Reshaping a nanobody against PuuR

The target is PuuR, a helix-turn-helix transcriptional regulator from Desulfosporosinus. The site spans several helical stretches and their adjoining loops.

Target sequence, possibly a single domain: MWKNSFGDVMGANRIKQIRKKQKVTQKELSEMSGIAQSELSLIENNKKTCNVETAKKIAKALGFSVEHVWPD

Starting nanobody: EVQLVESGGGLVQPGGSLRLSCAASDYLSSFGWIGWYRQAPGKGREFVAAIFWDGSTHYADSVKGRFTISRDNSKNTVYLQMNSLRAEDTAVYYCAALPLDDPYPIYWGQGTQVTVSS

A model of the two together, with the target as the first chain:
């Protein structure tokens, strides 16, 4: 896991890959993580970075460590 | 394969309480989270509450302050204490669990009916 000077988690993520294998919709992940679905979509598709707190919520909802979801 | 068996549903008057149980066929420590979804007639399934591997919890806004999720690891069982029940809480409640460190599909229980009516 890599962070920039503002504390944003950098690098490609495995959110979509993991979520699809789990057969979890973006809506379901949004509800479990507490992250708005529109924001989750942007993060999942690498259109937006997120801070460590948001990354932790997503990874926890996926059942993985942040380092697994953001491996670089 | 993990099995999840719900119990504790029933008919209750508005303002009443029920406690749901979900017995898992595997150790609770094998899950990233275990929790509850519900589905009312004609609506999509919606998240209610979950407890994560580290013991932290998350609740849907519609149930915060009224519902409490807890677990007993020695019994491989998760509980949903539902207080101050309202008509809009009427639904089939499903136990759901997601494996820890494994991108396997969510396990679902068969559901237990909760009906809140006068």
């Amino acid at each position: 896991m890599w962070k920039n000077s503002f504390g944003d988690v950098m690098g490609a993520n495995r959110i979509k890959q993991i979520r699809k294998k789990q057969k979890v919709t973006q809506k379901e992940l949004s509800e479990m993580s507490g992250i708005a679905q529109s924001e989750l979509s942007l993060i999942e598709n690498n259109k937006k970075t997120c801070n460590v707190e948001t990354a932790k919520k997503i990874a926890k909802a996926l059942g993985f460590s942040v380092e697994h979801v953001w491996p670089d | 394969e993990v099995q999840l068996v719900e119990s504790g549903g029933g008919l209750v008057q508005p303002g009443g309480s029920l406690r749901l149980s979900c017995a898992a066929s595997d150790y609770l420590s094998s899950f990233g989270w275990i929790g509850w979804y519900r589905q009312a007639p004609g609506k999509g399934r919606e998240f209610v509450a979950a407890i994560f591997w580290d013991g932290s919890t998350h609740y849907a806004d519609s149930v915060k302050g009224r519902f409490t999720i807890s677990r007993d690891n020695s019994k491989n069982t998760v509980y949903l204490q539902m207080n101050s029940l309202r008509a809009e809480d009427t639904a089939v409640y499903y136990c759901a669990a997601l494996p820890l460190d494994d991108p396997y599909p969510i396990y679902w229980g068969q559901g237990t009916q909760v009906t809140v009516s006068s």

All structures and binding outcomes here are computed, and none is measured. Numbering runs sequentially along each chain, following no antibody scheme. Each variant is built from and compared with the working design, the best so far.

The first variant is H58K + L100R + Y104N. Binder His58 hydrogen-bonds to the target's Glu31 backbone and rests against Met32, while binder Leu100 and Tyr104 only graze the surface. Would you expect a stronger or weaker binder?

Result: Stronger, by prediction, and this becomes the working design. Binder Lys58 keeps the packing but loses the hydrogen bond. In the binder's CDR3 loop, Leu98 gains contact with target Leu62, and Pro103 gains a backbone hydrogen bond with target Gln22. The loop may sit better, though no single replacement can be credited.

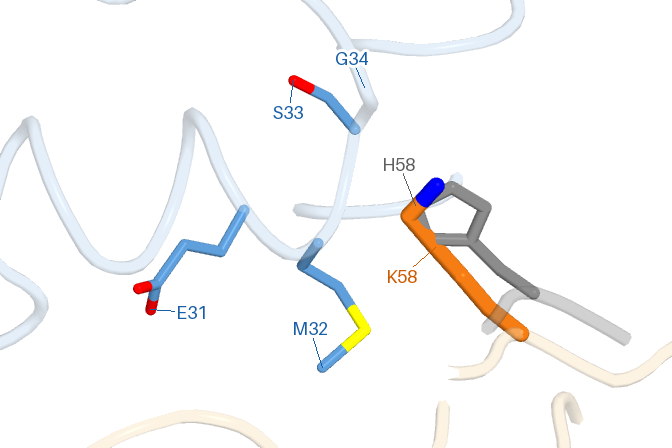
H58K beside target Glu31 and Met32, with the old side chain gray, the new one orange and the target blue. Only one of the repeated predictions is pictured each time, with dashes for its possible hydrogen bonds; the description keeps to bonds found in a majority of the models.

In W33I + D101V + D102V, the outgoing tryptophan lies against target Met32 and Ala61 and bonds to the Ala61 backbone. Binder Asp101 shares a backbone hydrogen bond with target Gly63, and binder Asp102 is peripheral. Does the prediction favour or disfavour these replacements?

Result: It strongly disfavours them. No reliable bound arrangement emerges, perhaps because isoleucine lacks tryptophan's broad ring and side-chain hydrogen-bond donor.

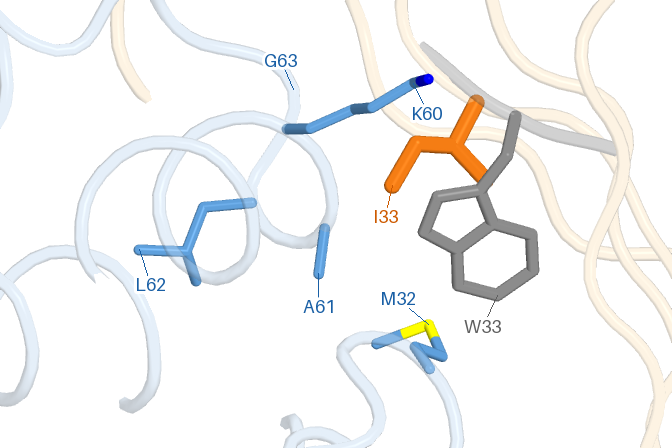
W33I near target Met32 and Ala61.

W33T + A50F + I106A replaces the same tryptophan, binder Ala50, which touches target Met32, and binder Ile106, which meets target Val24 and the Gln22 backbone. Is this predicted to improve on the working design?

Result: No, a large step backward. The binder cannot be placed with confidence. Losing the tryptophan or crowding target Met32 with phenylalanine could be responsible.

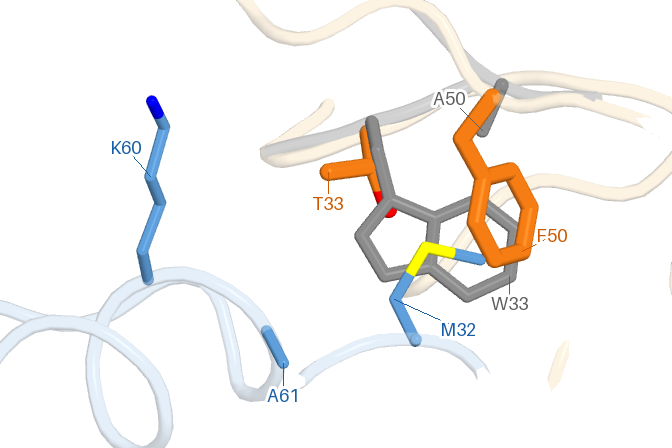
W33T + A50F overlaid on the working design's pose, near target Met32 and Ala61.

K58N + D102E + N104G changes the lysine lying against target Met32 and two residues that skim target Gln22. Is modelled binding tightened or loosened?

Result: Loosened, by the look of it. Binder Asn58 bonds to the backbone of target Glu31 and Met32, but CDR3 loses contacts with target Gln22, Lys23 and Phe64. Glycine may leave the loop too flexible.

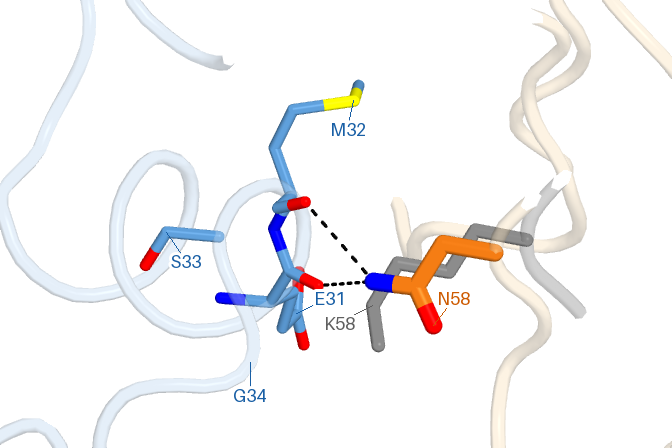
K58N beside target Glu31 and Met32.

G32P + A50V + P105G alters binder Gly32, which grazes target Gly63, and binder Ala50 and Pro105, which sit against target Met32 and Lys23 respectively. Is it expected to improve or spoil binding?

Result: It seems to do neither, so the working design stays. Binder Pro32 settles against target Gly63, while binder Val50 and Gly105 make only faint contact. Gains and losses may cancel.

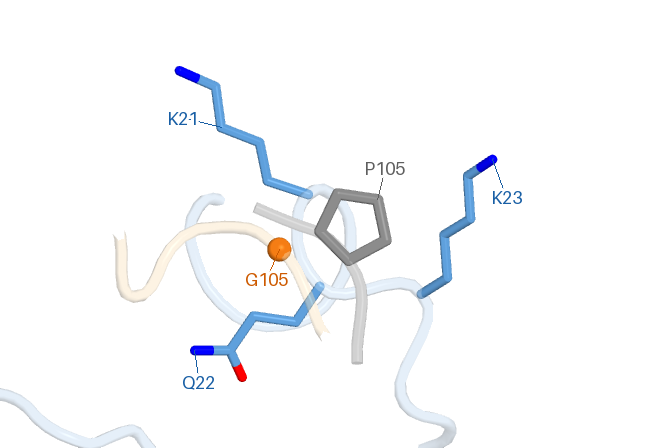
P105G near target Gln22 and Lys23.

In K58L + L98F + I106R, the outgoing lysine touches target Met32, the leucine target Gln22 and Leu62, and the isoleucine target Gln22 and Val24. Can this be regarded as beneficial for predicted binding?

Result: No, it is highly detrimental. Binder Arg106 forms a salt bridge with target Glu28, and binder Phe98 meets target Gln22 and Val24. However, binder Phe47 and Ala50 lose their packing against target Glu31 and Met32 respectively, suggesting that the added bulk shifts the interface.

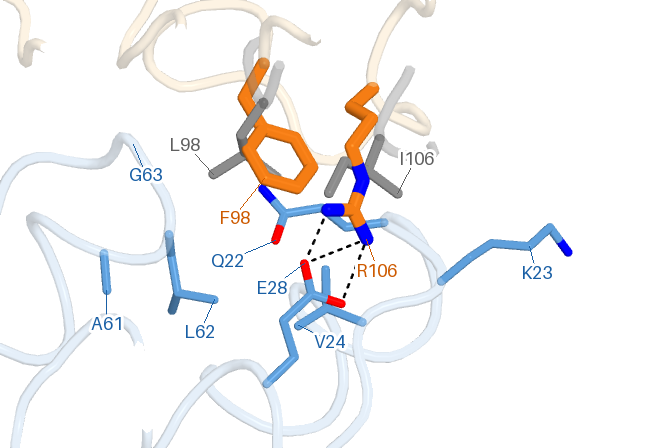
L98F + I106R near target Gln22, Val24 and Glu28.

F52E + R100H + I106L replaces the ring covering target Met32 and Lys60, the arginine grazing target Gly63 and the isoleucine on target Val24. Would you expect a stronger or weaker binder?

Result: Much weaker, by prediction, with no dependable placement. Glutamate might seem to suit target Lys60, but probably cannot replace the ring's nonpolar packing.

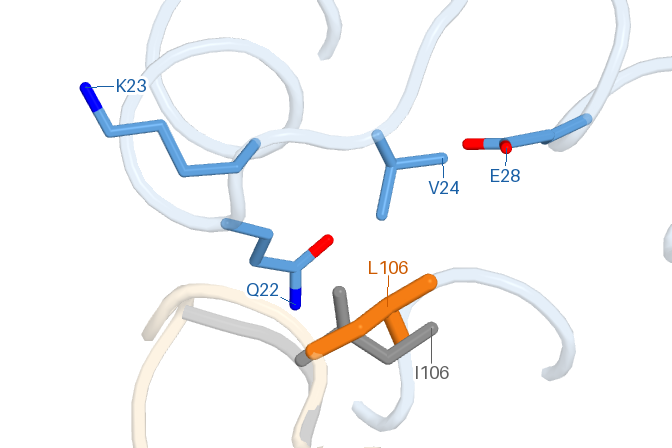
I106L overlaid on the working design's pose, near target Gln22 and Val24.

D54N + L98F + D101S alters binder Asp54, which forms a salt bridge with target Lys60, along with the leucine beside target Leu62 and the aspartate bonded to target Gly63. Does the prediction favour or disfavour it?

Result: It heavily disfavours it. The binding geometry is uncertain. Neutralising the salt bridge and enlarging binder Leu98 are both plausible causes.

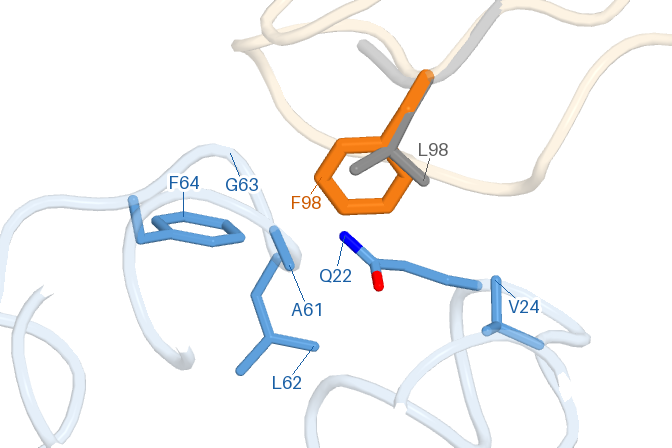
L98F overlaid on the working design's pose, near target Gln22 and Leu62.

In D101S + D102N + P105Y, the outgoing residues respectively bond to target Gly63, skim target Gln22 and Phe64, and rest on target Lys23. Is this predicted to be an improvement?

Result: No, roughly equal, and it is not kept. None of the new residues holds a steady contact, so the old side chains appear dispensable. D101S alone is therefore unlikely to explain the preceding decline.

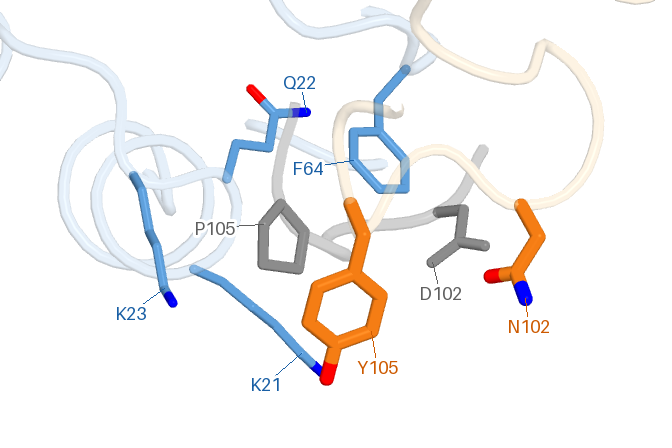
P105Y + D102N near target Lys23 and Phe64.

D54N + L98F + R100S again changes the aspartate paired with target Lys60 and the leucine beside target Leu62, now with the arginine near target Gly63. Is modelled binding tightened or loosened?

Result: Greatly loosened, it appears, with no trustworthy complex. Suspicion falls on the recurring D54N + L98F pair, whose separate effects remain unknown.

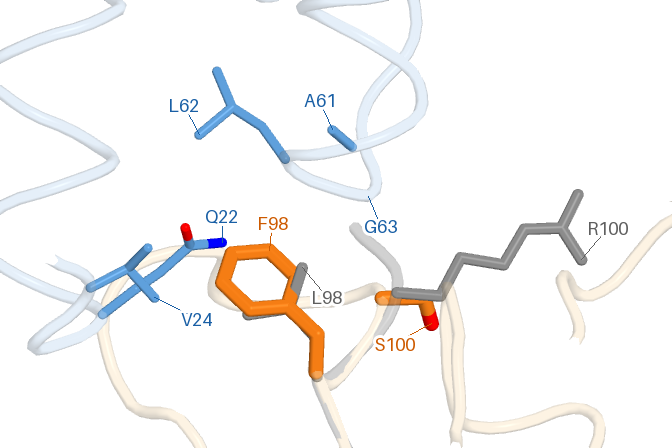
L98F + R100S overlaid on the working design's pose, near target Leu62 and Gly63.

F52W + L98T + P103S changes the ring on target Met32, the leucine on target Leu62, and binder Pro103, which contacts target Lys21, Gln22 and Phe64. Is it expected to improve or spoil binding?

Result: It is expected to spoil it badly. Binder Trp52 adds contact with target Ala61 and a bond to the Lys60 backbone, but binder Thr98 and Ser103 scarcely reach the target. Lost CDR3 packing may outweigh those gains.

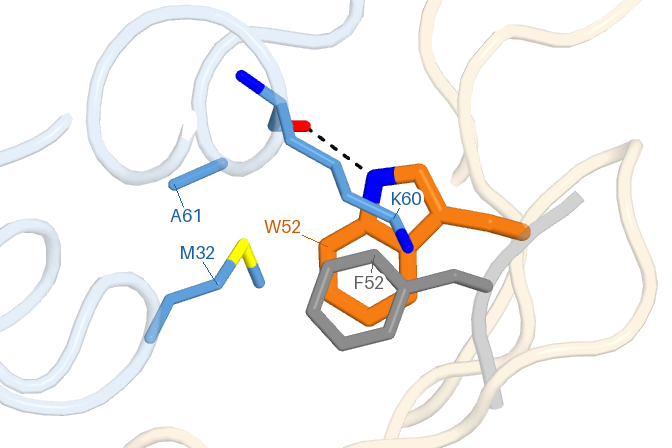
F52W beside target Met32, Lys60 and Ala61.

In G32L + D101N + N104Y, the outgoing glycine grazes target Gly63, the aspartate bonds to it, and the asparagine skims target Lys21 and Gln22. Can this be regarded as beneficial for predicted binding?

Result: No, it is very detrimental. Binder Tyr104 nestles against target Ile18, Lys21, Gln22 and Phe64, but binder Leu98 loses its packing and Asn101 has no steady partner. The bulky newcomers may displace CDR3.

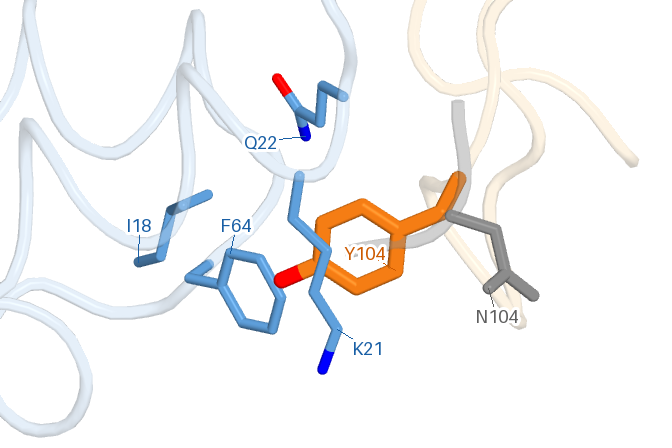
N104Y near target Ile18, Lys21, Gln22 and Phe64.

L98V + D101I + P103G replaces CDR3 residues that together contact target Lys21, Gln22, Leu62, Gly63 and Phe64. Would you expect a stronger or weaker binder?

Result: Far weaker, by prediction. All three new residues make only glancing contact, although binder Asp102 gains partners, including a salt bridge with target Arg14. The loop probably loses both shape and packing.

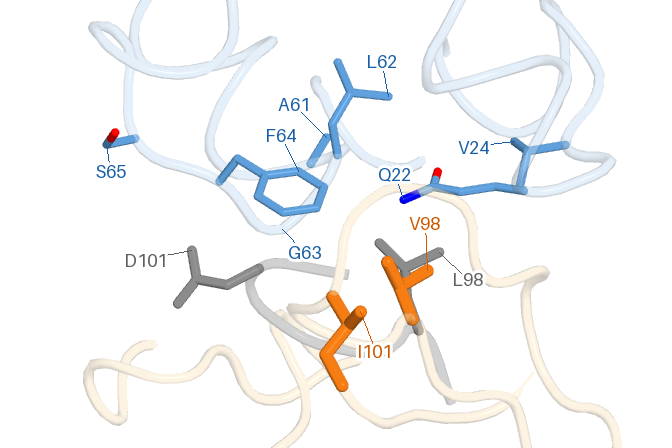
L98V + D101I near target Gln22, Leu62 and Phe64.

F52L + L98Y + D101E replaces the ring on target Met32 and Lys60, the leucine on target Gln22 and Leu62, and the aspartate at target Gly63. Does the prediction favour or disfavour it?

Result: It sharply disfavours it. With no credible bound structure, contacts cannot explain why, though every earlier variant altering binder Phe52 or Leu98 also fares poorly.

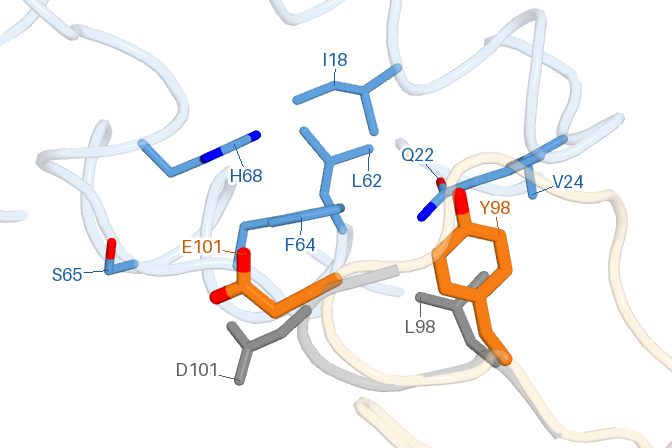
L98Y + D101E overlaid on the working design's pose, near target Gln22, Leu62 and Phe64.

F52L + K58N + P105S changes two residues lying against target Met32 and the proline on target Lys23. Is this predicted to improve on the working design?

Result: No, a long step backward. Binder Leu52 keeps target Lys60 but loses Met32, and binder Ser56 loses its bond to target Lys60. Binder Asn58 bonds to the target's Met32 backbone, apparently too little compensation for the missing ring.

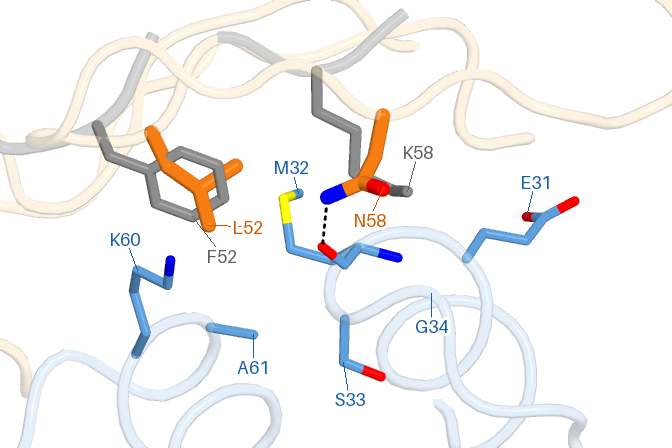
K58N + F52L near target Met32 and Lys60.

In G32Q + S56E + P105K, the outgoing glycine grazes target Gly63, the serine hydrogen-bonds to target Lys60, and the proline rests on target Lys23. Is modelled binding tightened or loosened?

Result: Tightened, by the look of it, and these replacements are kept. Binder Glu56 forms a salt bridge with target Lys60, while binder Gln32 bonds to that lysine's backbone and lies against target Gly63. Binder Lys105 has no steady contact, and binder Leu98 loses its packing. Fuller engagement of target Lys60 is the likely benefit, though the replacements are not tested separately.

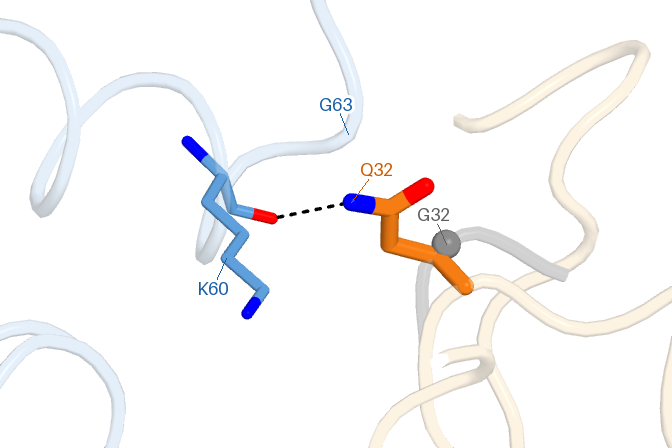
G32Q beside target Lys60 and Gly63.

The best design overall carries G32Q + S56E + H58K + L100R + Y104N + P105K. It is predicted to bind far better than the start, with a confidently modelled interface.

Final sequence: EVQLVESGGGLVQPGGSLRLSCAASDYLSSFQWIGWYRQAPGKGREFVAAIFWDGETKYADSVKGRFTISRDNSKNTVYLQMNSLRAEDTAVYYCAALPRDDPNKIYWGQGTQVTVSS

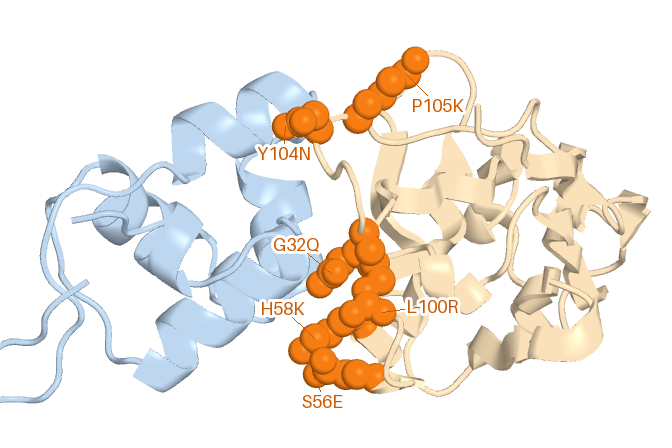
The final complex, with the target pale blue, the binder pale orange and side chains that differ from the start as orange spheres.

The predictions favour a largely aromatic cradle for target Met32, built from binder Trp33, Phe47 and Phe52, with small Ala50 and Lys58 alongside. They also favour complementary charges: binder Asp54 and Glu56 at target Lys60, and binder Arg45 at target Glu28. Binder Gln32 and Trp33 supply hydrogen bonds to the target's backbone, while binder Pro103 holds CDR3 against target Gln22 and Phe64. Binder positions 101, 102 and 105 tolerate some change.

The predictions argue against replacing binder Trp33, Phe52, Asp54, Leu98, Pro103 or Ile106, although each is only ever changed alongside others. Binder Leu98 and Ile106 are not among the final design's main contacts, so they may help by shaping the loop. Above all, the predictions discourage gaining a new salt bridge or aromatic contact by removing the side chains that support this interface.